The starting design is a 76-residue helical minibinder aimed at a DUF6879 family protein from Streptosporangiales. The model finds no settled way for it to sit on this target. Every structure here, and every gain, loss or tie, is a computational estimate rather than a measurement.

Target: MRLENDVWQAYFETFQHSAFRLETHPVYAVPGEDSTFQRFLSGERPTGEHAKEWTDKVRRYLSTNRSISRVHVVTRPLSDYLRYEFSWWYRFNAEAGEDIRILDVTDRPDLDLPGYDFYLFDESRVVKMLYRSDGTQTGRELLEDADPTEYIRYRDTAVRESVPFAEYVADRP

Starting design: SDDDDVLDEDEKELLAVVFAFQAKGAVPDLNFEGASTETVRRVLEDARARKESSDNPSFWERVIRLLEKLLRRKQQ

The predicted pose of the binder on its target:
Amino acid sequence: MRLENDVWQAYFETFQHSAFRLETHPVYAVPGEDSTFQRFLSGERPTGEHAKEWTDKVRRYLSTNRSISRVHVVTRPLSDYLRYEFSWWYRFNAEAGEDIRILDVTDRPDLDLPGYDFYLFDESRVVKMLYRSDGTQTGRELLEDADPTEYIRYRDTAVRESVPFAEYVADRP
Amino acid sequence: SDDDDVLDEDEKELLAVVFAFQAKGAVPDLNFEGASTETVRRVLEDARARKESSDNPSFWERVIRLLEKLLRRKQQ
């Protein structure tokens, strides 16, 4: 079932325990990021003010005993977009308490992981994130027939094989 | 009516999400149309609590109004 924006927002308001995302793309064409991306390219250093809406939400999840996490599967060399995402977003989001991990597959064969992005909410609801190869989002699909156990296994594999974001960037400038 | 108590398709989808998360562990994929009056009251109480802790209280106000509408329909 395709999910429209206000129903999609409802997922982030209503989950009870956990939200996990697998990220697989080197570029995302996110509406509203053009200005911050250009500021990154110009060499500006971020203050974190631009991330406040999300970081406040992360802190609220934690204060109500909910977790938010992601694993981003990357292949080096890192794209300009990934360097931007790491420095302008992940740094602040991780400081707020989002569990962000990097799975670097440059020198590894593909693990048994899907080649697409998904969210797993409360270990029960799976939403597939649809993208063109250029990073343009084309939709979100609730997988009504998905076996949650399979997606829990994907998450556990991705988490086990990844490293925390802060560790990754400290070891690999 | 009763027109004030009718849920349109967007409202039904929103309630389906709320019930899917609130009913987890009791009945997987619980449809709100089959939920008992007791279950609807529990979900409504949870929504009121979530409104107080949310950075988006207007979302929860909308959810609360829809749950109250649903509860009225089930009690008739």
């Amino acid at each position: 079932m395709r999910l429209e924006n206000d129903v999609w927002q409802a997922y982030f308001e209503t989950f009870q325990h956990s939200a996990f995302r697998l990220e697989t793309h080197p570029v995302y064409a996110v509406p509203g990021e053009d200005s911050t991306f250009q500021r990154f390219l110009s060499g500006e250093r971020p203050t974190g003010e631009h991330a406040k809406e999300w970081t406040d939400k992360v802190r609220r999840y934690l204060s109500t005993n909910r977790s938010i996490s992601r694993v981003h599967v990357v292949t080096r060399p890192l794209s300009d977009y990934l360097r931007y995402e790491f420095s302008w977003w992940y740094r602040f989001n991780a400081e707020a308490g989002e569990d962000i991990r990097i799975l670097d597959v440059t020198d590894r064969p593909d693990l048994d992981l899907p080649g697409y992005d998904f969210y797993l909410f409360d270990e029960s609801r799976v939403v597939k994130m649809l993208y063109r190869s250029d990073g343009t989002q084309t939709g979100r699909e609730l997988l009504e027939d998905a076996d949650p156990t399979e997606y829990i296994r994907y998450r556990d594999t991705a988490v086990r094989e990844s490293v925390p974001f802060a560790e990754y960037v400290a070891d690999r400038p | 009516s009763d027109d004030d108590d009718v849920l349109d398709e967007d409202e039904k989808e929103l309630l389906a999400v709320v019930f899917a998360f609130q009913a987890k562990g009791a009945v997987p994929d619980l449809n709100f149309e089959g939920a008992s009056t007791e279950t609807v009251r529990r979900v409504l109480e949870d929504a009121r609590a979530r409104k107080e802790s949310s950075d988006n209280p207007s979302f929860w106000e909308r959810v609360i109004r829809l749950l109250e509408k649903l509860l009225r329909r089930k009690q008739q």

Each candidate is built from, and compared with, the best design so far, called the working design. Mutations are always in the binder, and target residues are marked as such.

## Candidate 1: L14N and F21I

Here's what L14N and F21I do to this binder: they lower its predicted affinity. Both take hydrophobic surface from helix 1, but with no reliable pose before or after, contacts cannot explain the loss.

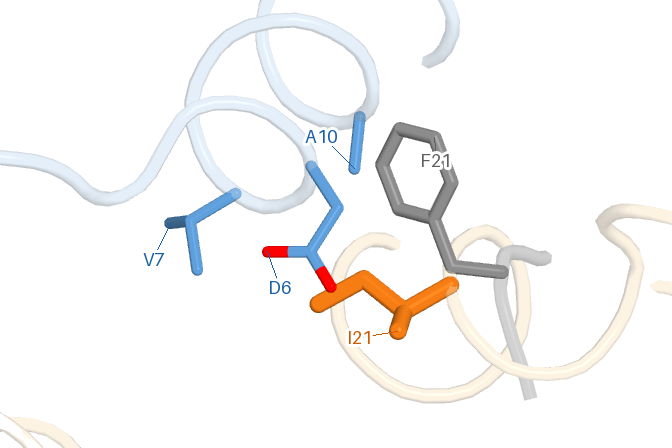
F21I near target D6, V7 and A10, with the old binder overlaid on the new pose; the old side chain is gray, the new one orange and target residues blue. Here and below, any dashes link polar atoms that lie close in one sampled model; some don't hold up in repeat predictions, and the text doesn't count them.

## Candidate 2: V17W

The V17W variant is predicted to bind less avidly than the working design. A bulky ring replaces a compact side chain in helix 1, and the pose remains too uncertain to interpret.

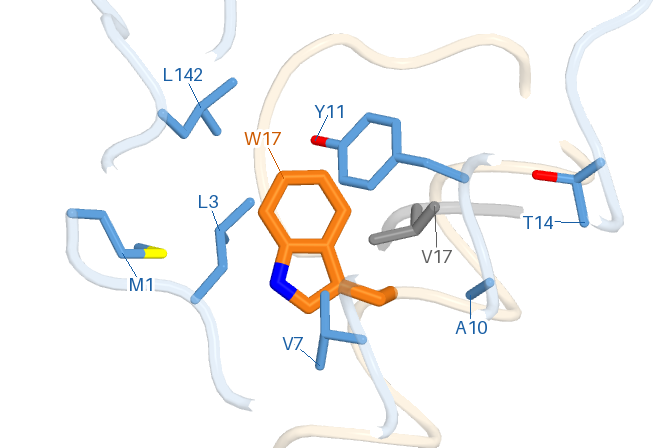
V17W with target residues including V7, A10, Y11 and T14.

## Candidate 3: D10T

Given D10T, the model expects greatly improved binding. A credible pose appears, although T10, in helix 1, makes no lasting target contact. Removing a negative charge may ease the approach to the target's acidic E4 and D6. This becomes the working design.

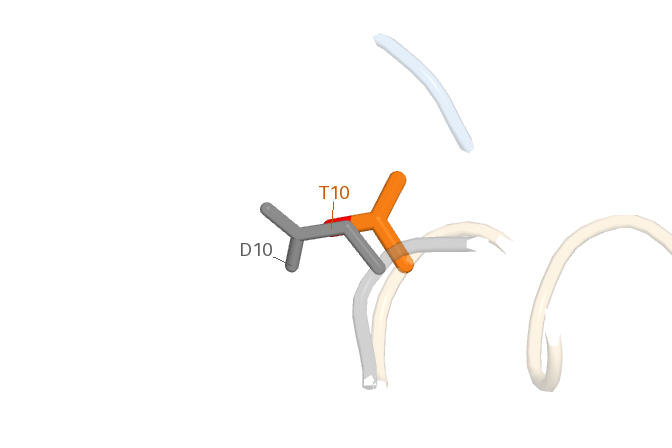
D10T, with no target residue close enough to draw.

## Candidate 4: V27N

V27N leaves predicted affinity about the same. Neither valine nor asparagine engages the target from this loop position, which probably explains the indifference. The working design keeps V27.

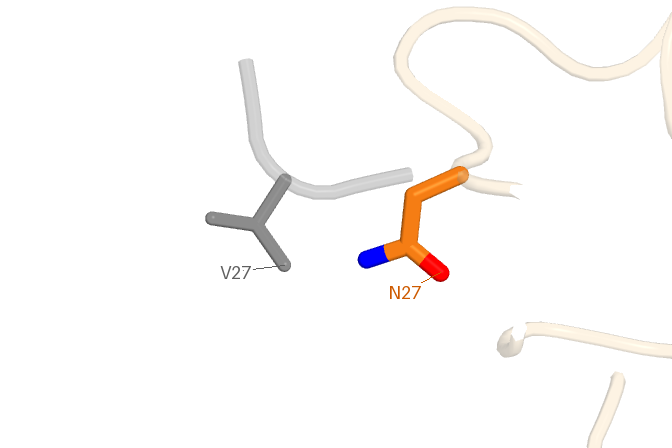
V27N, with the old binder overlaid on the new pose and no target residue within drawing range.

## Candidate 5: V17A

The V17A variant is expected to bind far less avidly. V17 nestles against A10 and Y11 on a target helix, and with alanine the pose becomes unreliable. Valine's two methyl groups apparently supply packing that the interface depends on.

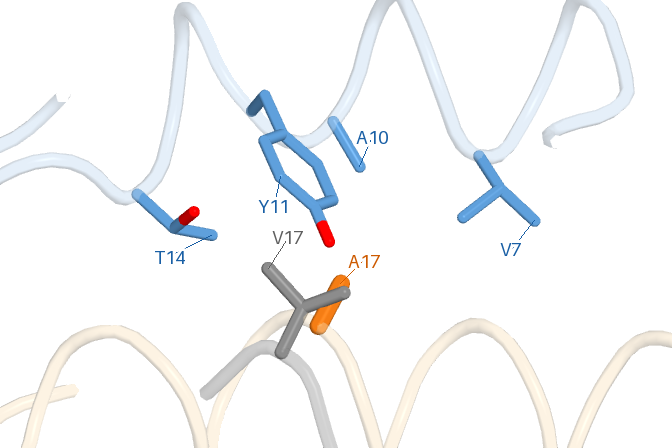
V17A with target V7, A10, Y11 and T14.

## Candidate 6: L14I and P28G

Given L14I and P28G, the model expects improved binding. Isoleucine rests against target V7 as leucine did, loop position 28 stays clear of the target, and binder A20 loses contact with target R125. These contacts do not explain the gain or assign it to either mutation. Both enter the working design.

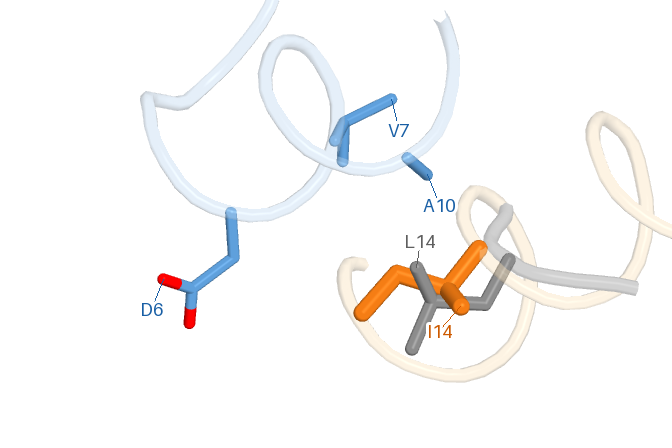
L14I with target D6, V7 and A10.

## Candidate 7: A16S

Here's what A16S does: it keeps predicted affinity roughly unchanged. From helix 1, serine grazes target R125, which alanine did not, and binder A20 regains its contact there. These touches seem too marginal to matter, and A16 stays.

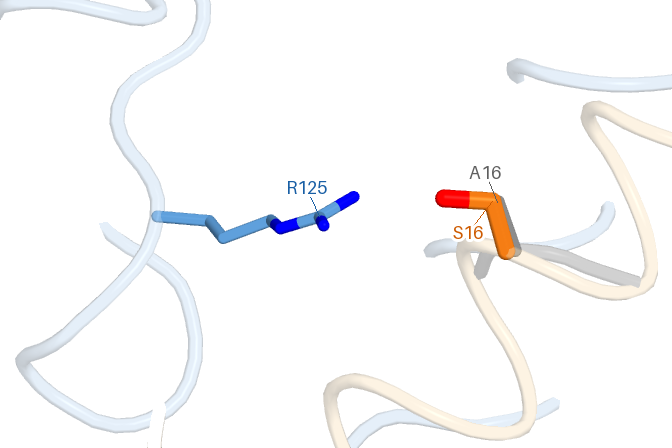
A16S beside target R125.

## Candidate 8: V17A and D55N

The V17A, D55N variant is predicted to bind much more weakly. No dependable pose remains, so V17's packing and the salt bridge from binder loop residue D55 to target K57 can no longer be traced. V17A alone had this effect earlier, so we learn little about D55N.

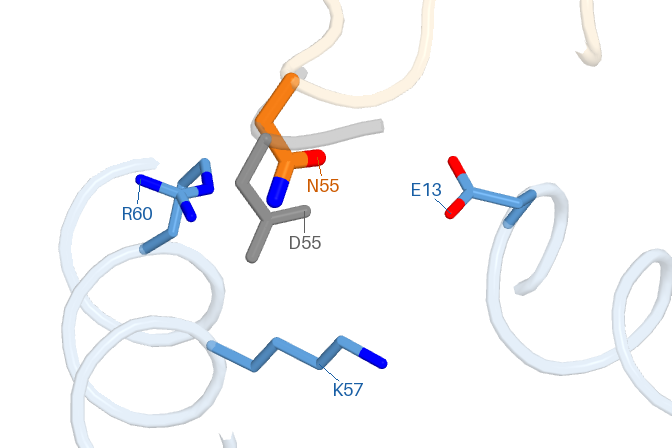
D55N with target E13, K57 and R60.

## Candidate 9: D55Y

Given D55Y, the model expects diminished binding. Aspartate pairs with target K57 and lies against target R60, though it also sits near the like-charged target E13. Tyrosine leans on both basic residues but forms no salt bridge, suggesting that the charge pair outweighs the nearby repulsion.

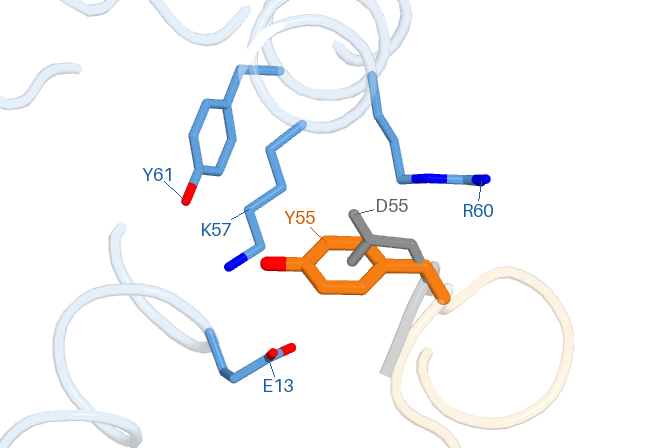
D55Y with target E13, K57, R60 and Y61.

## Candidate 10: T10S and F21L

Together, T10S and F21L lower predicted affinity. Serine hydrogen-bonds to target D6, where threonine only brushed target E4, D6 and V7. F21 lies against target Y11, T14, F15, F121, D122 and R125, while leucine misses F121 and R125. The reduced coverage may outweigh the new bond, though neither mutation is isolated.

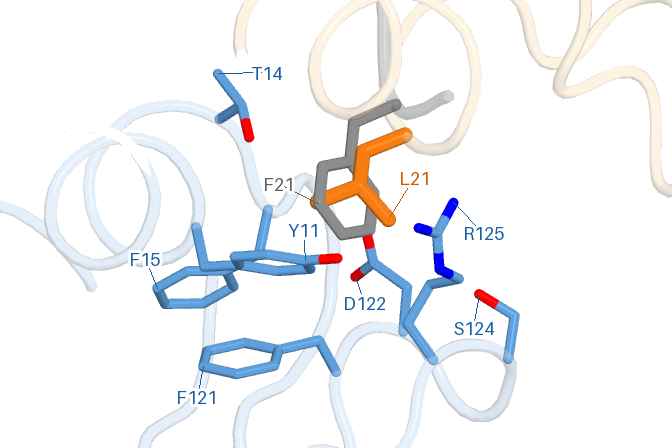
F21L with target residues including Y11, F15, F121 and R125.

## Candidate 11: E13Q and F21M

The E13Q, F21M variant is expected to bind about as well as the working design. In helix 1, glutamine keeps glutamate's contact with target V7 and adds target M1. Methionine retains F21's partners except target F121, and its backbone hydrogen-bonds to target Q16. A long, flexible nonpolar chain may substitute for the ring, unless E13Q masks a cost. Neither is kept.

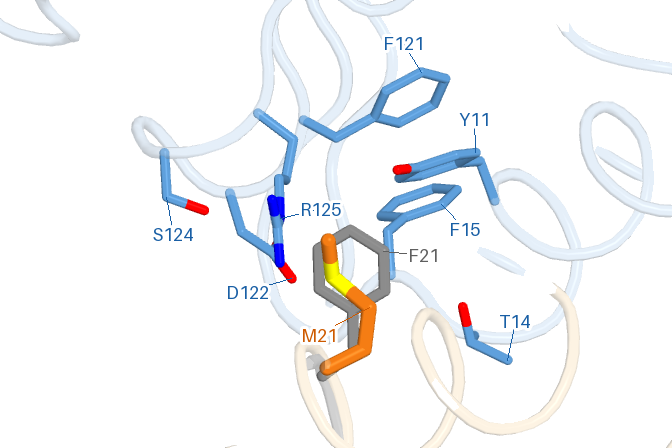
F21M with target residues including Y11, T14, F15 and R125.

## Candidate 12: V18T and S53T

Given V18T and S53T, the model expects sharply diminished binding. Position 18, in helix 1, skims target T14 either way. In helix 2, the backbone hydrogen bond from S53 to target R60 fades to a faint touch. Threonine's branching may disturb that backbone, but V18T could also contribute.

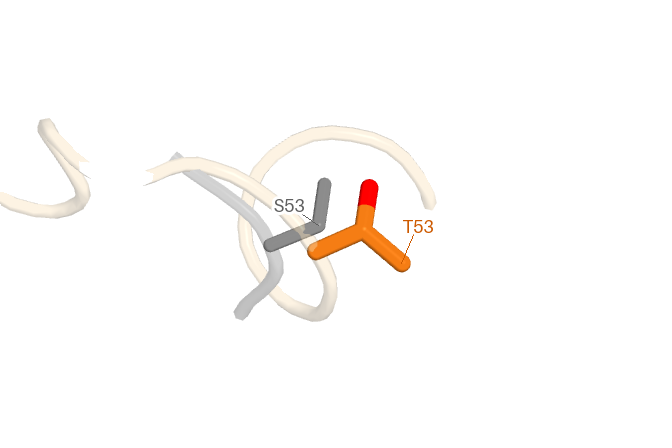
S53T, with no target residue near enough to show.

## Candidate 13: V18Y and F21N

Here's what V18Y and F21N do: they cut predicted affinity steeply. Tyrosine presses more fully on target T14 than valine did, while asparagine trades all of F21's packing for a hydrogen bond to that same threonine. A small polar group probably suits the aromatic patch poorly, though tyrosine may share the blame.

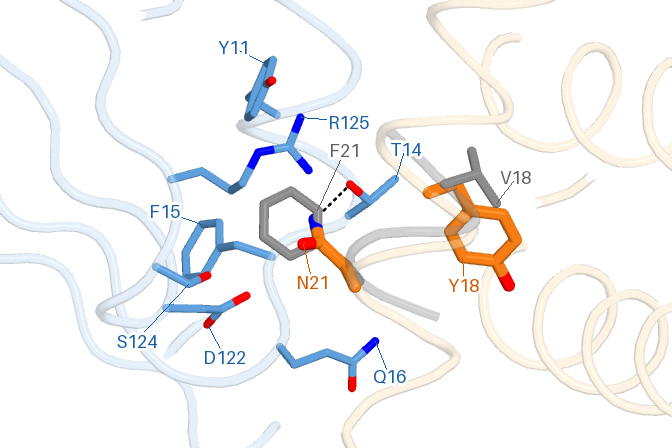
F21N and V18Y with target residues including Y11, T14, F15 and Q16.

## Candidate 14: T10V and I14L

The T10V, I14L variant is predicted to bind less avidly. Valine lacks threonine's hydroxyl and loses its light contacts with target E4 and D6, while the restored leucine still meets target V7. Such small shifts do not establish which mutation matters.

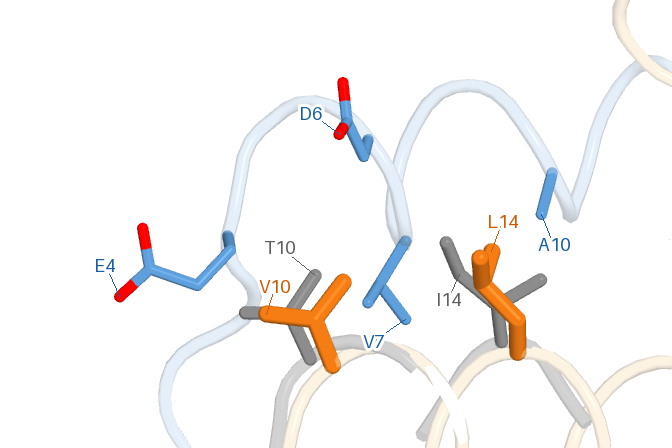
I14L and T10V with target E4, D6, V7 and A10.

## Candidate 15: F21Q and Q22I

Given F21Q and Q22I, the model expects much poorer binding. Q21 gains a backbone hydrogen bond to target Q16 but packs only against target T14. Next along helix 1, isoleucine gives up Q22's hydrogen bond to target Q16, and binder F59 loses touch with target T14. The lost nonpolar coverage is a plausible cause, although the mutations cannot be separated.

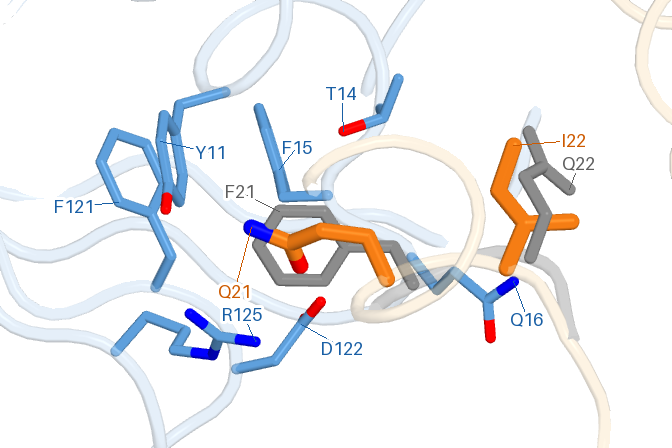
F21Q and Q22I with target residues including Y11, T14, F15 and Q16.

## Candidate 16: Q22M and S53E

Q22M and S53E together raise predicted affinity. Methionine exchanges the hydrogen bond to target Q16 for packing against target T14. Glutamate preserves the backbone bond to target R60, and its charge may suit that basic neighborhood, though no salt bridge appears. Either could be responsible, and both join the working design.

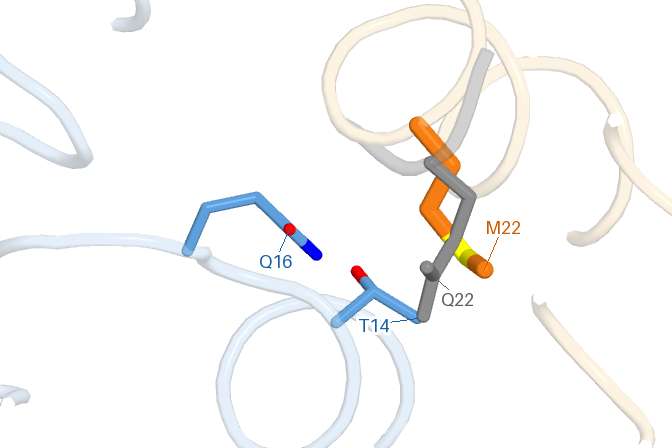
Q22M with target T14 and Q16.

## Candidate 17: F21R and R62V

The F21R, R62V variant is expected to bind far less avidly. The model can no longer place the binder reliably. Arginine puts a charge where F21 met aromatic residues, and valine removes the salt bridge from R62, in helix 3, to target D6. Either change could unsettle the pose.

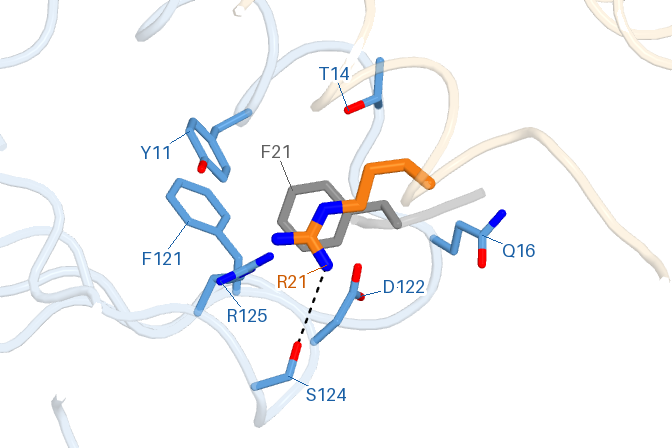
F21R with target residues including Y11, F121, D122 and R125.

## Candidate 18: K24R and G28L

Given K24R and G28L, the model expects essentially unaltered binding. Both loop positions lack persistent target contacts before and after, so their chemistry seems to matter little. Neither mutation is kept.

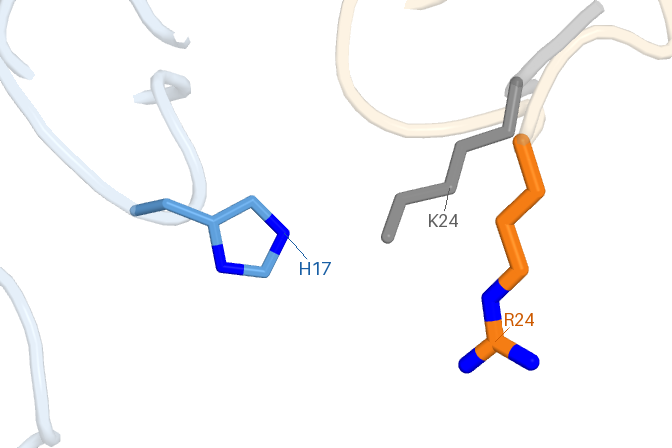
K24R with target H17.

## The resulting design

The best design is candidate 16, which carries D10T, L14I, Q22M, P28G and S53E. It has a well-defined modelled interface and is predicted to bind far better than the start.

Final design: SDDDDVLDETEKEILAVVFAFMAKGAVGDLNFEGASTETVRRVLEDARARKEESDNPSFWERVIRLLEKLLRRKQQ

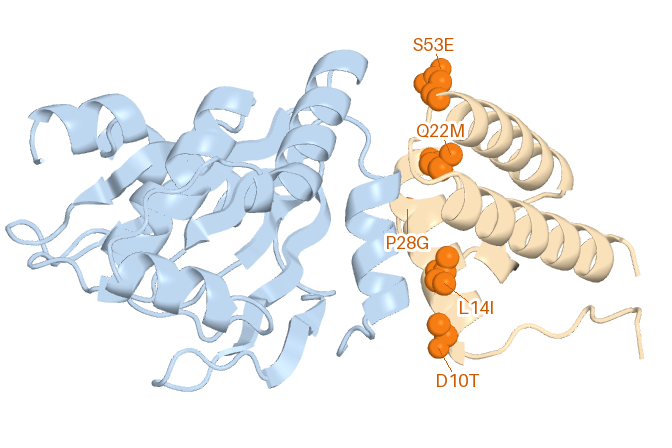
The final complex, with the target pale blue, the binder pale orange and side chains that differ from the start as orange spheres.

## What this target wants

The predictions favor a largely nonpolar face on binder helix 1, laid along the target helix that includes V7 through T14. Binder E13 and I14 cover target V7, V17 fits against target A10 and Y11, and M22 meets target T14. Position 21 appears to need a large hydrophobic side chain, phenylalanine or possibly methionine, for the patch around target Y11 and F15. Position 10 fares best with threonine among the residues tried.

Binder F59 and W60 add aromatic packing against target E13 and T14, though neither was varied. Polar contacts surround this core. Binder R62 pairs with target D6, R50 and N56 hydrogen-bond to target E13, and the backbone of E53 bonds to target R60. Aspartate is favored over tyrosine at 55, although in the final model it only packs against target R60.

The predictions argue against aspartate at 10, alanine at 17 and, with the caveat that they always came in paired mutations, polar or charged residues at 21. The changes tried at 16, 24 and 27 offer no predicted benefit.